Single swaps in a minibinder against a DUF2948 domain-containing protein

The target was a DUF2948 domain-containing protein from Alphaproteobacteria.

Target sequence: MKNFHHVEQIFTEKKMKNPEKNWKPLKLKAVDDRDLSIFSDCIYQSIFVSSEVHFNKEKKSFSLALERFTWELAEGKDYNLRQVLSILTVNGVKKIDAKNIFFNNLIYNVLSISNVDDNILILLNDKNIINLEVYEWSCFLEDLDKPKWPAVTPSHLRND

Starting binder sequence: MTKKEQAIEEIYRKMKERYDALPEERKEEAKKMTEVEFLRRFGPMALALGEEKAKKGVSLSVKELTEIAKRLFEYAKQ

Structure prediction before any mutation:
Amino acid sequence: MKNFHHVEQIFTEKKMKNPEKNWKPLKLKAVDDRDLSIFSDCIYQSIFVSSEVHFNKEKKSFSLALERFTWELAEGKDYNLRQVLSILTVNGVKKIDAKNIFFNNLIYNVLSISNVDDNILILLNDKNIINLEVYEWSCFLEDLDKPKWPAVTPSHLRND
Amino acid sequence: MTKKEQAIEEIYRKMKERYDALPEERKEEAKKMTEVEFLRRFGPMALALGEEKAKKGVSLSVKELTEIAKRLFEYAKQ
Repeated sequence: MKNFHHVEQIFTEKKMKNPEKNWKPLKLKAVDDRDLSIFSDCIYQSIFVSSEVHFNKEKKSFSLALERFTWELAEGKDYNLRQVLSILTVNGVKKIDAKNIFFNNLIYNVLSISNVDDNILILLNDKNIINLEVYEWSCFLEDLDKPKWPAVTPSHLRND
Repeated sequence: MTKKEQAIEEIYRKMKERYDALPEERKEEAKKMTEVEFLRRFGPMALALGEEKAKKGVSLSVKELTEIAKRLFEYAKQ
């Protein structure tokens, strides 16, 4: 079915272009596994480019700029879904193990974030992991920009 | 051609097909993107298709998937 060739469908998409009227930027803090589970849902299938991984050793702060899907807007409806530039910050980081991540401009897909003992694990595609060794950690997830139409929808990602 | 090479070409073909189907407005926006912006916006498609191939026993590295997305970036600039 070639939906984009239909004038009626194009008009319908324009009528629904304002789901962002209900959107409020995320500004979340996580301090335990339950909180992180919510973060994990929010950043599922988000993408980053490896050059946008940062670790400040002096402040013990890890940060990651993500293009995340606005799952909280979707309510099971792809036409509500947007992408938004966000930053994930982990404080209390003693050591980072992400050697395989730092190739120039490689793309990665975030699958989950979780806490296991004294580590925060960010699981990526292709069996890659960012391992953060932590002490008294906290995490923040903040949206930095306005939502925008994704290049592909989650239904396209799931249909492959 | 190897199974991996076949998977790479099939992924690229699907991505190009989806890109070509975009409204002209979105294509014009894509032409103005930096490589990093483009990879952030179009990279999810490459990663999802790579995951489907991995489920069928053909594993592609993030480097290989990134190169497919970069091929699309160069195509979009034409």

All structures and binding effects described here were computed, and none was measured.

The first candidate, R41A, seemed to hurt predicted binding. In the starting design, Arg41 on the binder's third helix lay against target Lys148 and hydrogen-bonded to the backbone of target Trp149. Alanine has neither the reach nor the side-chain donors for that role, which may explain the loss, although the variant could not be placed reliably on the target. The starting design remained the incumbent.

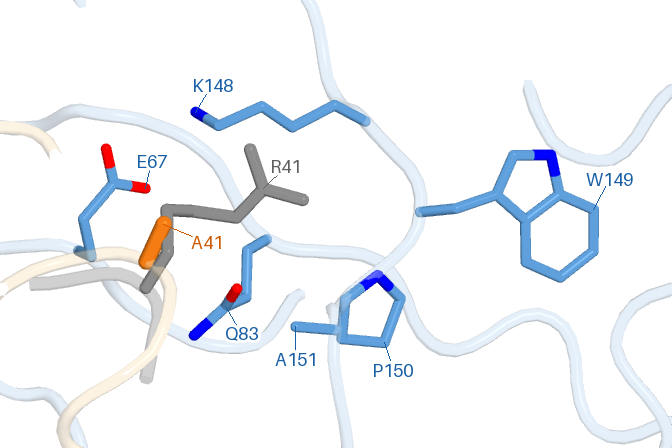
The R41A swap near target Glu67, Gln83, Lys148 and Trp149, with the old side chain in gray, the new one in orange and target residues in blue. These views use one predicted model apiece and draw its polar contacts as dashes; the text goes by what most predictions agree on, which may be fewer bonds.

With L47F present, the binder's hold on the target was predicted to loosen. Leu47, also on helix 3, rested against target Ile47, Ile107 and Asn109. Phenylalanine kept these partners and added target Tyr108 and Asn125, while binder Leu22 gained contact with target Trp149. The added contacts did not account for the decline, though a rigid ring may have been too bulky for this partly polar patch. The swap was dropped.

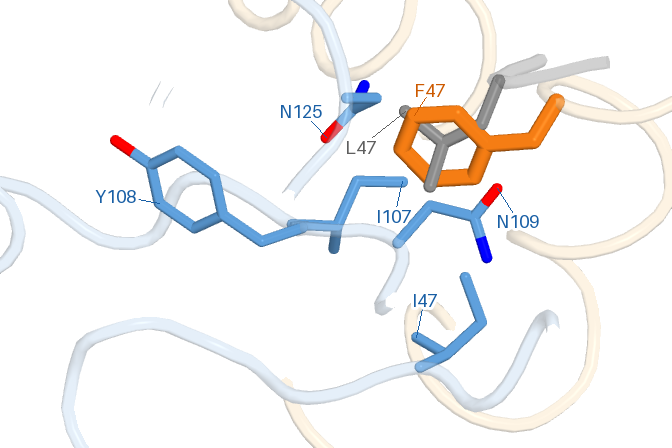
The L47F swap with target Ile47, Ile107, Tyr108, Asn109 and Asn125.

When M45K was modeled, the complex was strongly destabilized. Met45 on helix 3 had made a hydrophobic contact with target Val152, and the lysine variant had no dependable bound arrangement. A likely cause was the cost of bringing a charged group against a nonpolar side chain. Methionine was retained.

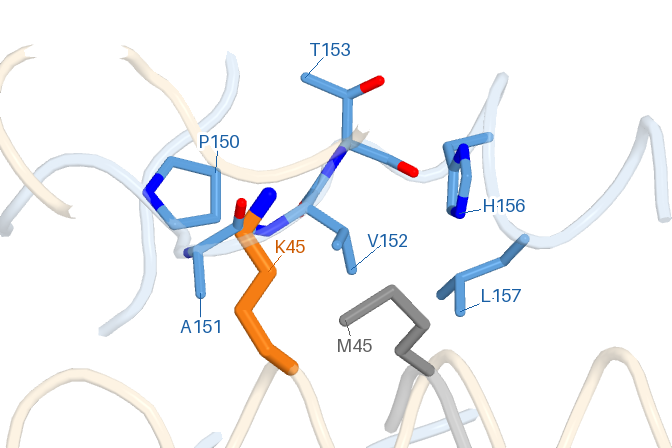
The M45K variant laid onto the earlier design's pose, with target Ala151, Val152, Thr153, His156 and Leu157.

The L47V candidate was predicted to be a better binder than the incumbent. Where leucine had touched target Ile47, Ile107 and Asn109, the shorter valine met only Asn109. Together with the phenylalanine result, this suggested that space at binder position 47 was limited and that a smaller side chain let helix 3 settle more comfortably. The design carrying L47V became the incumbent.

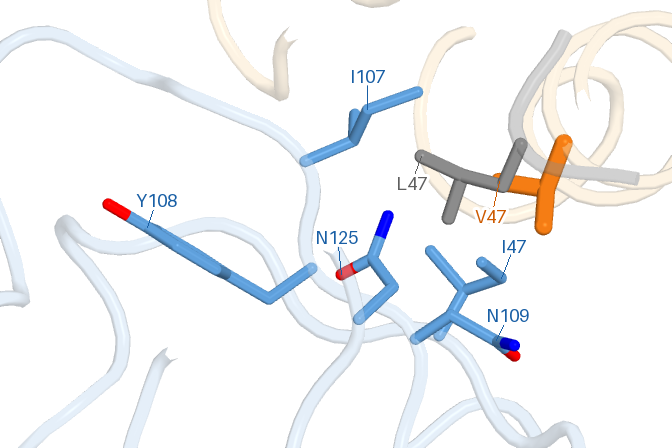
The L47V swap with target Ile47, Ile107 and Asn109.

The computed effect of A48V was to weaken binding. Both alanine and valine at this helix 3 position contacted target Leu157, so the differences lay elsewhere. Binder Met45 gained contact with target Ala151 and binder Glu51 formed a hydrogen bond to target Gln45, but binder Arg41 lost the salt bridge to target Glu67 that it made in the incumbent. The branched side chain may have nudged the helix into an unfavorable exchange of contacts. Ala48 was kept.

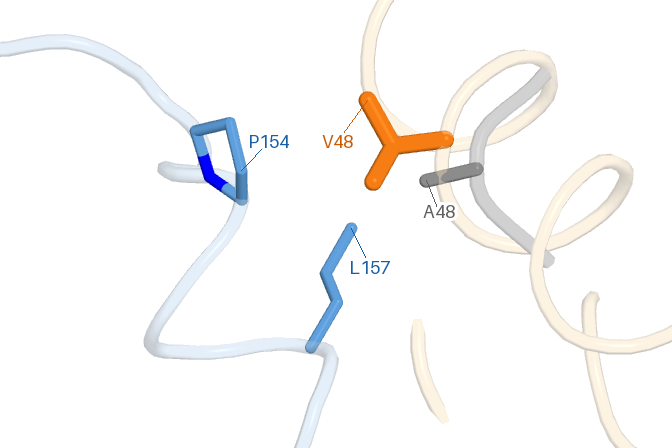
The A48V swap with target Pro154 and Leu157.

Under the L65K variant, interaction with the target was predicted to be disfavored. Leu65 on helix 4 only grazed target Ile107 and Asn125, whereas lysine formed a salt bridge with target Asp126. Such pairs often yield little once the cost of shedding water is paid, and leucine may also have supported the binder's own helical packing. The incumbent was unchanged.

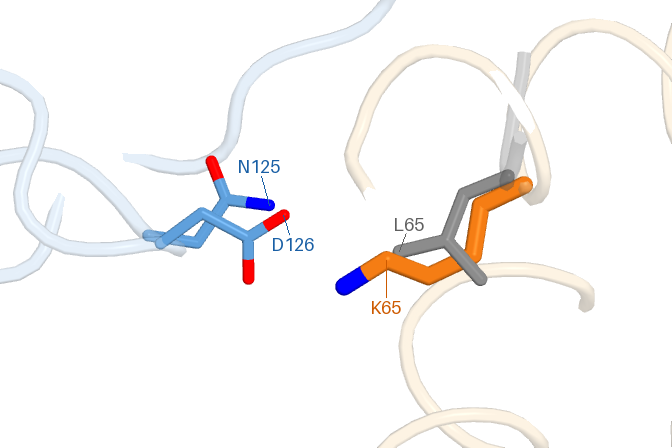
The L65K swap with target Asn125 and Asp126.

The F42P swap seemed to hurt modeled binding severely. Phe42 on helix 3 had set its ring against target Ala151, and with proline no trustworthy position on the target emerged. Proline removes the aromatic surface and lacks the backbone amide hydrogen that a helix uses, so lost packing and a distorted helix were both plausible causes. The candidate was discarded.

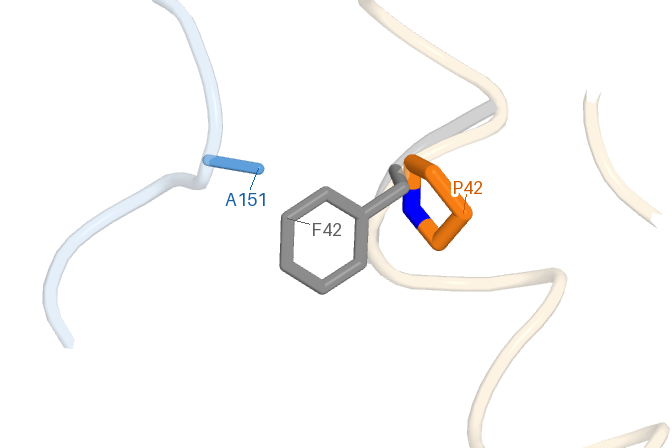
The F42P swap with target Ala151.

With R41L in place, the binder's grip was expected to slacken. In the incumbent, Arg41 lay against target Glu67 and Lys148, formed the salt bridge with Glu67, and hydrogen-bonded to target Gln83 and the backbone of Trp149. Leucine made only marginal contact with Glu67, Gln83 and Lys148. Since both alanine and leucine fell short, the site appeared to favor arginine's length and charged tip over a nonpolar side chain. Arg41 stayed.

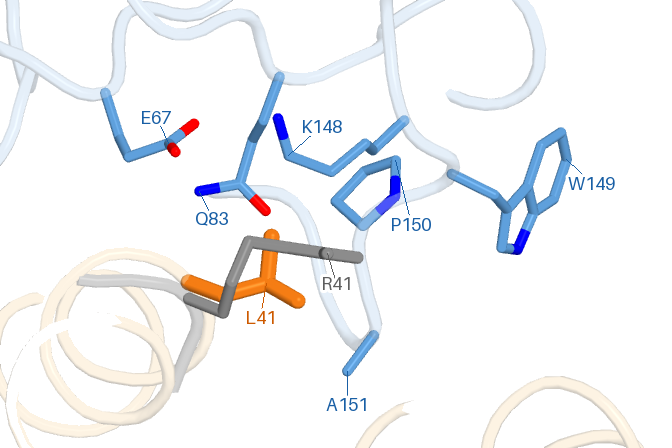
The R41L swap with target Glu67, Gln83, Lys148 and Trp149.

Modeling F42Q gave a greatly destabilized complex. Glutamine scarcely reached target Ala151, and the neighboring binder Arg41 lost its hydrogen bond to the backbone of target Trp149. Glutamine is well tolerated in helices, so this result pointed to loss of the hydrophobic ring as a cost shared with the proline variant. The swap was not carried forward.

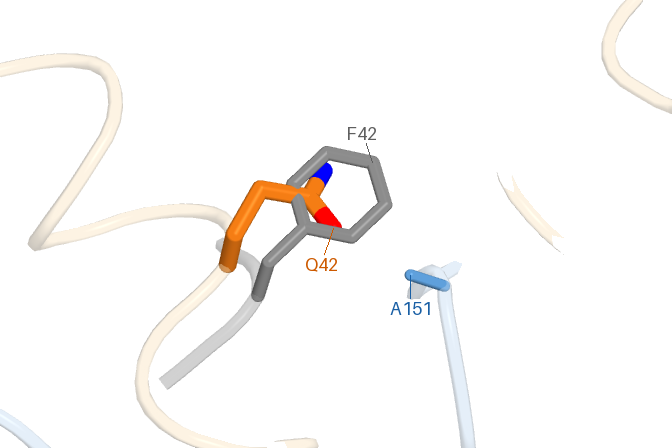
The F42Q swap with target Ala151.

The F42Y candidate was computed to be a worse binder than the incumbent. Tyrosine preserved the contact with target Ala151, but binder Arg41 lost its packing and salt bridge with target Glu67, and binder Pro44 lost contact with target Phe69. The penalty was smaller than for proline or glutamine, consistent with the ring being useful and the added hydroxyl disturbing the fit of nearby residues. Phe42 was retained.

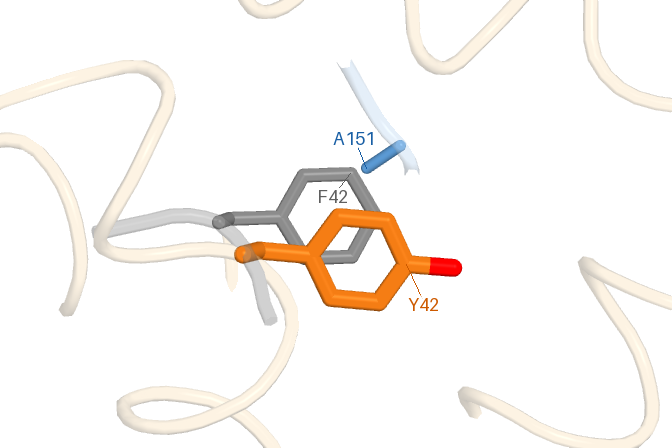
The F42Y swap with target Ala151.

What R18N did to predicted binding was to leave it about as it was. In the incumbent, Arg18 on helix 1 only brushed target Val152, His156, Leu157 and Asp160, and asparagine kept a faint contact with His156. The position seemed too peripheral for the loss of length and charge to matter, and the incumbent stood.

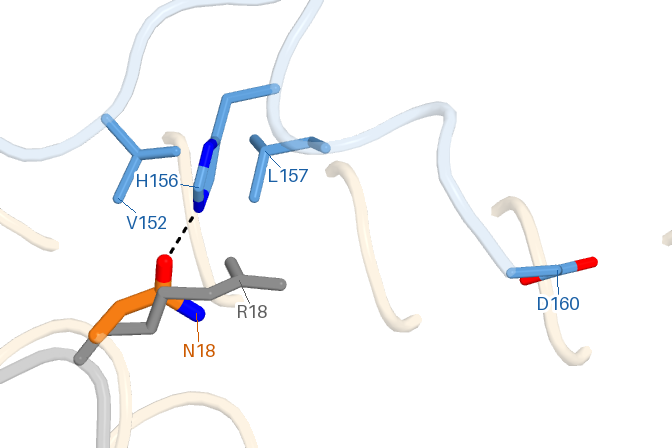
The R18N swap with target Val152, His156, Leu157 and Asp160.

Under S61D, the modeled interaction was essentially unaffected. Ser61, in the binder loop before helix 4, was only just in contact with target Asp126, as was the aspartate that replaced it. Two neighboring carboxylates can repel, but these were probably too loosely associated for that to count. Serine was kept.

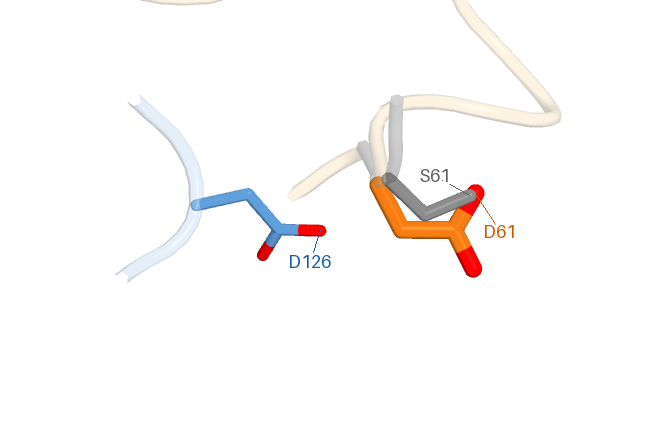
The S61D swap with target Asp126.

The V62N swap seemed to help predicted binding greatly. Val62 on helix 4 had rested on target Leu106, Tyr108 and Asp126, with a hydrogen bond from its backbone to Asp126. Asparagine kept that bond and the packing against Tyr108 and Asp126, and it added a hydrogen bond to target Asn125. It gave up Leu106, which binder Lys63 now contacted. The gain plausibly came from a short amide finding a polar partner that valine could not use. This candidate, carrying L47V+V62N, became the incumbent.

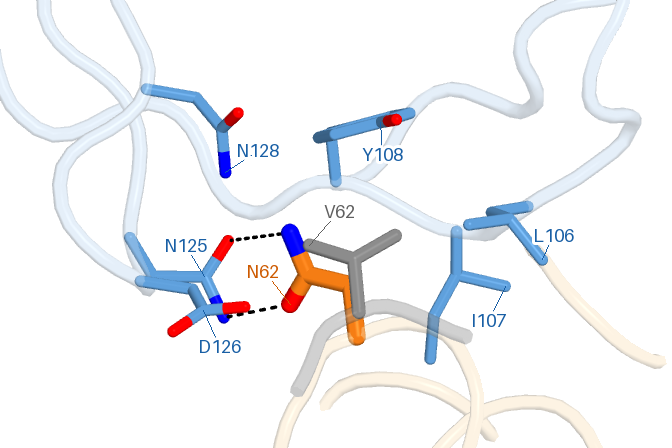
The V62N swap with target Leu106, Tyr108, Asn125 and Asp126.

Once N62Q was present, the binder's hold was predicted to loosen sharply. Glutamine still lay against target Tyr108 and Asp126 and found a hydrogen bond to the backbone of target Ile107, but the bonds to Asn125 and Asp126 were gone. The two side chains differ by a single methylene, which suggested that the placement of the amide mattered as well as its chemistry. Asn62 remained.

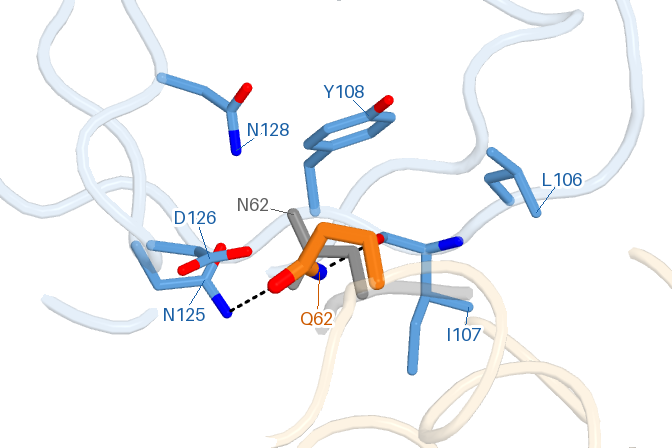
The N62Q swap with target Ile107, Tyr108, Asn125 and Asp126.

When P44Y was modeled, the complex was stabilized. Pro44 on helix 3 had contacted target Ile47 and Phe69. Tyrosine kept both and extended to target Gln45, Val152 and Pro154, although binder Arg41 lost its hydrogen bonding to target Gln83. Broader coverage of this largely hydrophobic surface probably outweighed that loss, and removing a proline may also have eased the helix. The design with L47V+V62N+P44Y became the incumbent.

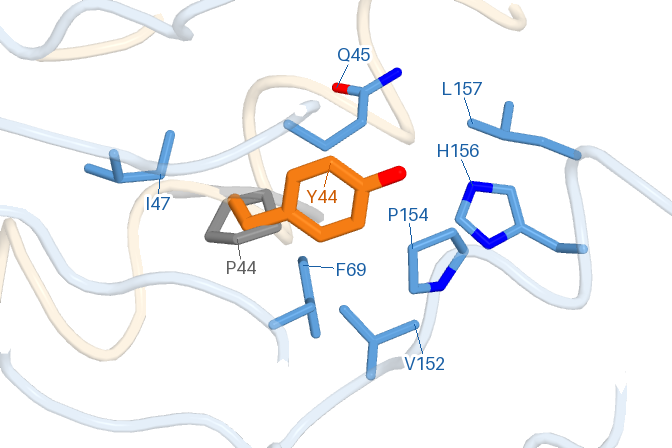
The P44Y swap with target Gln45, Ile47, Phe69, Val152 and Pro154.

Tried again on the design containing Tyr44, N62Q gave a worse predicted binder than the incumbent. This time glutamine kept the hydrogen bond to target Asn125 and the contact with Tyr108, and binder Met45 gained contact with target Ala151. However, the packing on target Asp126 and the backbone hydrogen bond to it were lost. That bond was missing in both glutamine candidates, suggesting that asparagine's advantage lay in engaging Asn125 and Asp126 together. The swap was dropped.

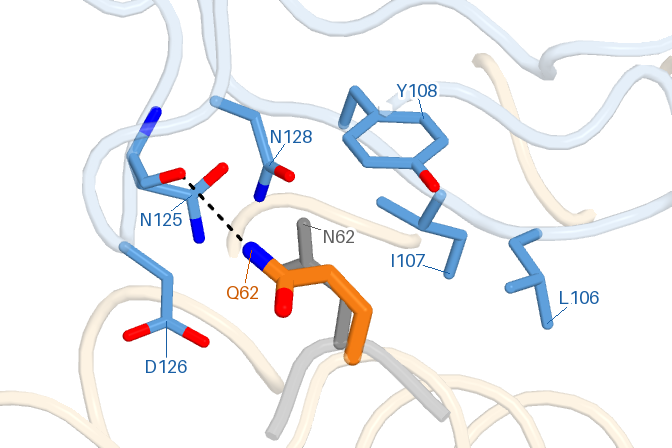
The N62Q swap with target Leu106, Tyr108, Asn125 and Asp126.

The best design overall carried P44Y+L47V+V62N. It was predicted to bind far better than the starting design, and its interface was modeled with confidence.

Final binder sequence: MTKKEQAIEEIYRKMKERYDALPEERKEEAKKMTEVEFLRRFGYMAVALGEEKAKKGVSLSNKELTEIAKRLFEYAKQ

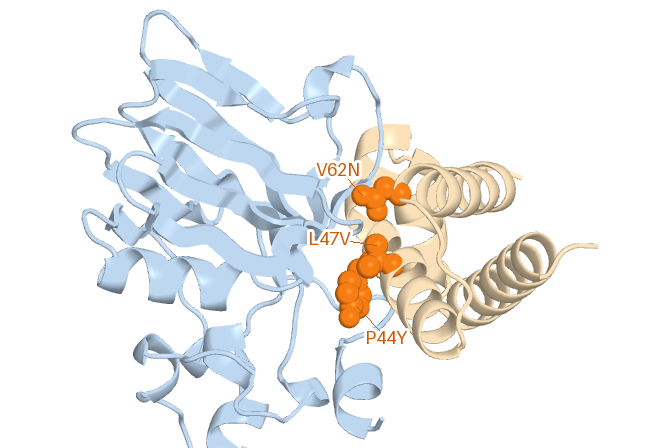
The whole final complex, with the target in pale blue, the binder in pale orange and the side chains changed by P44Y+L47V+V62N as orange spheres.

Taken together, the predictions favored a binder that met this target through helices 3 and 4. On helix 3, they favored hydrophobic and aromatic side chains matched to the available space: phenylalanine at 42 against target Ala151, methionine at 45 against target Val152, and tyrosine at 44 across the target surface around Ile47, Phe69 and Pro154. Small residues were preferred nearby, with valine at 47 and alanine at 48. Position 41 favored arginine, which paired with target Glu67 despite lying near the like charge of target Lys148. On helix 4, position 62 favored asparagine, whose side chain bonded to target Asn125 while its backbone held Asp126.

Other binder residues contributed to the final modeled interface but were never varied. Arg40 formed salt bridges with target Glu52 and Glu67, Val36 met target Val49 and Glu52, and Leu39 met target Ile107. Lys63 and Thr66 lay against target Leu106, with Thr66 also bonding to the backbone of Ile107. The swaps at the peripheral binder positions 18 and 61 made little computed difference. The predictions disfavored nonpolar replacements at 41, proline, glutamine or even tyrosine at 42, lysine at 45 or 65, added bulk at 47 or 48, and a longer amide at 62.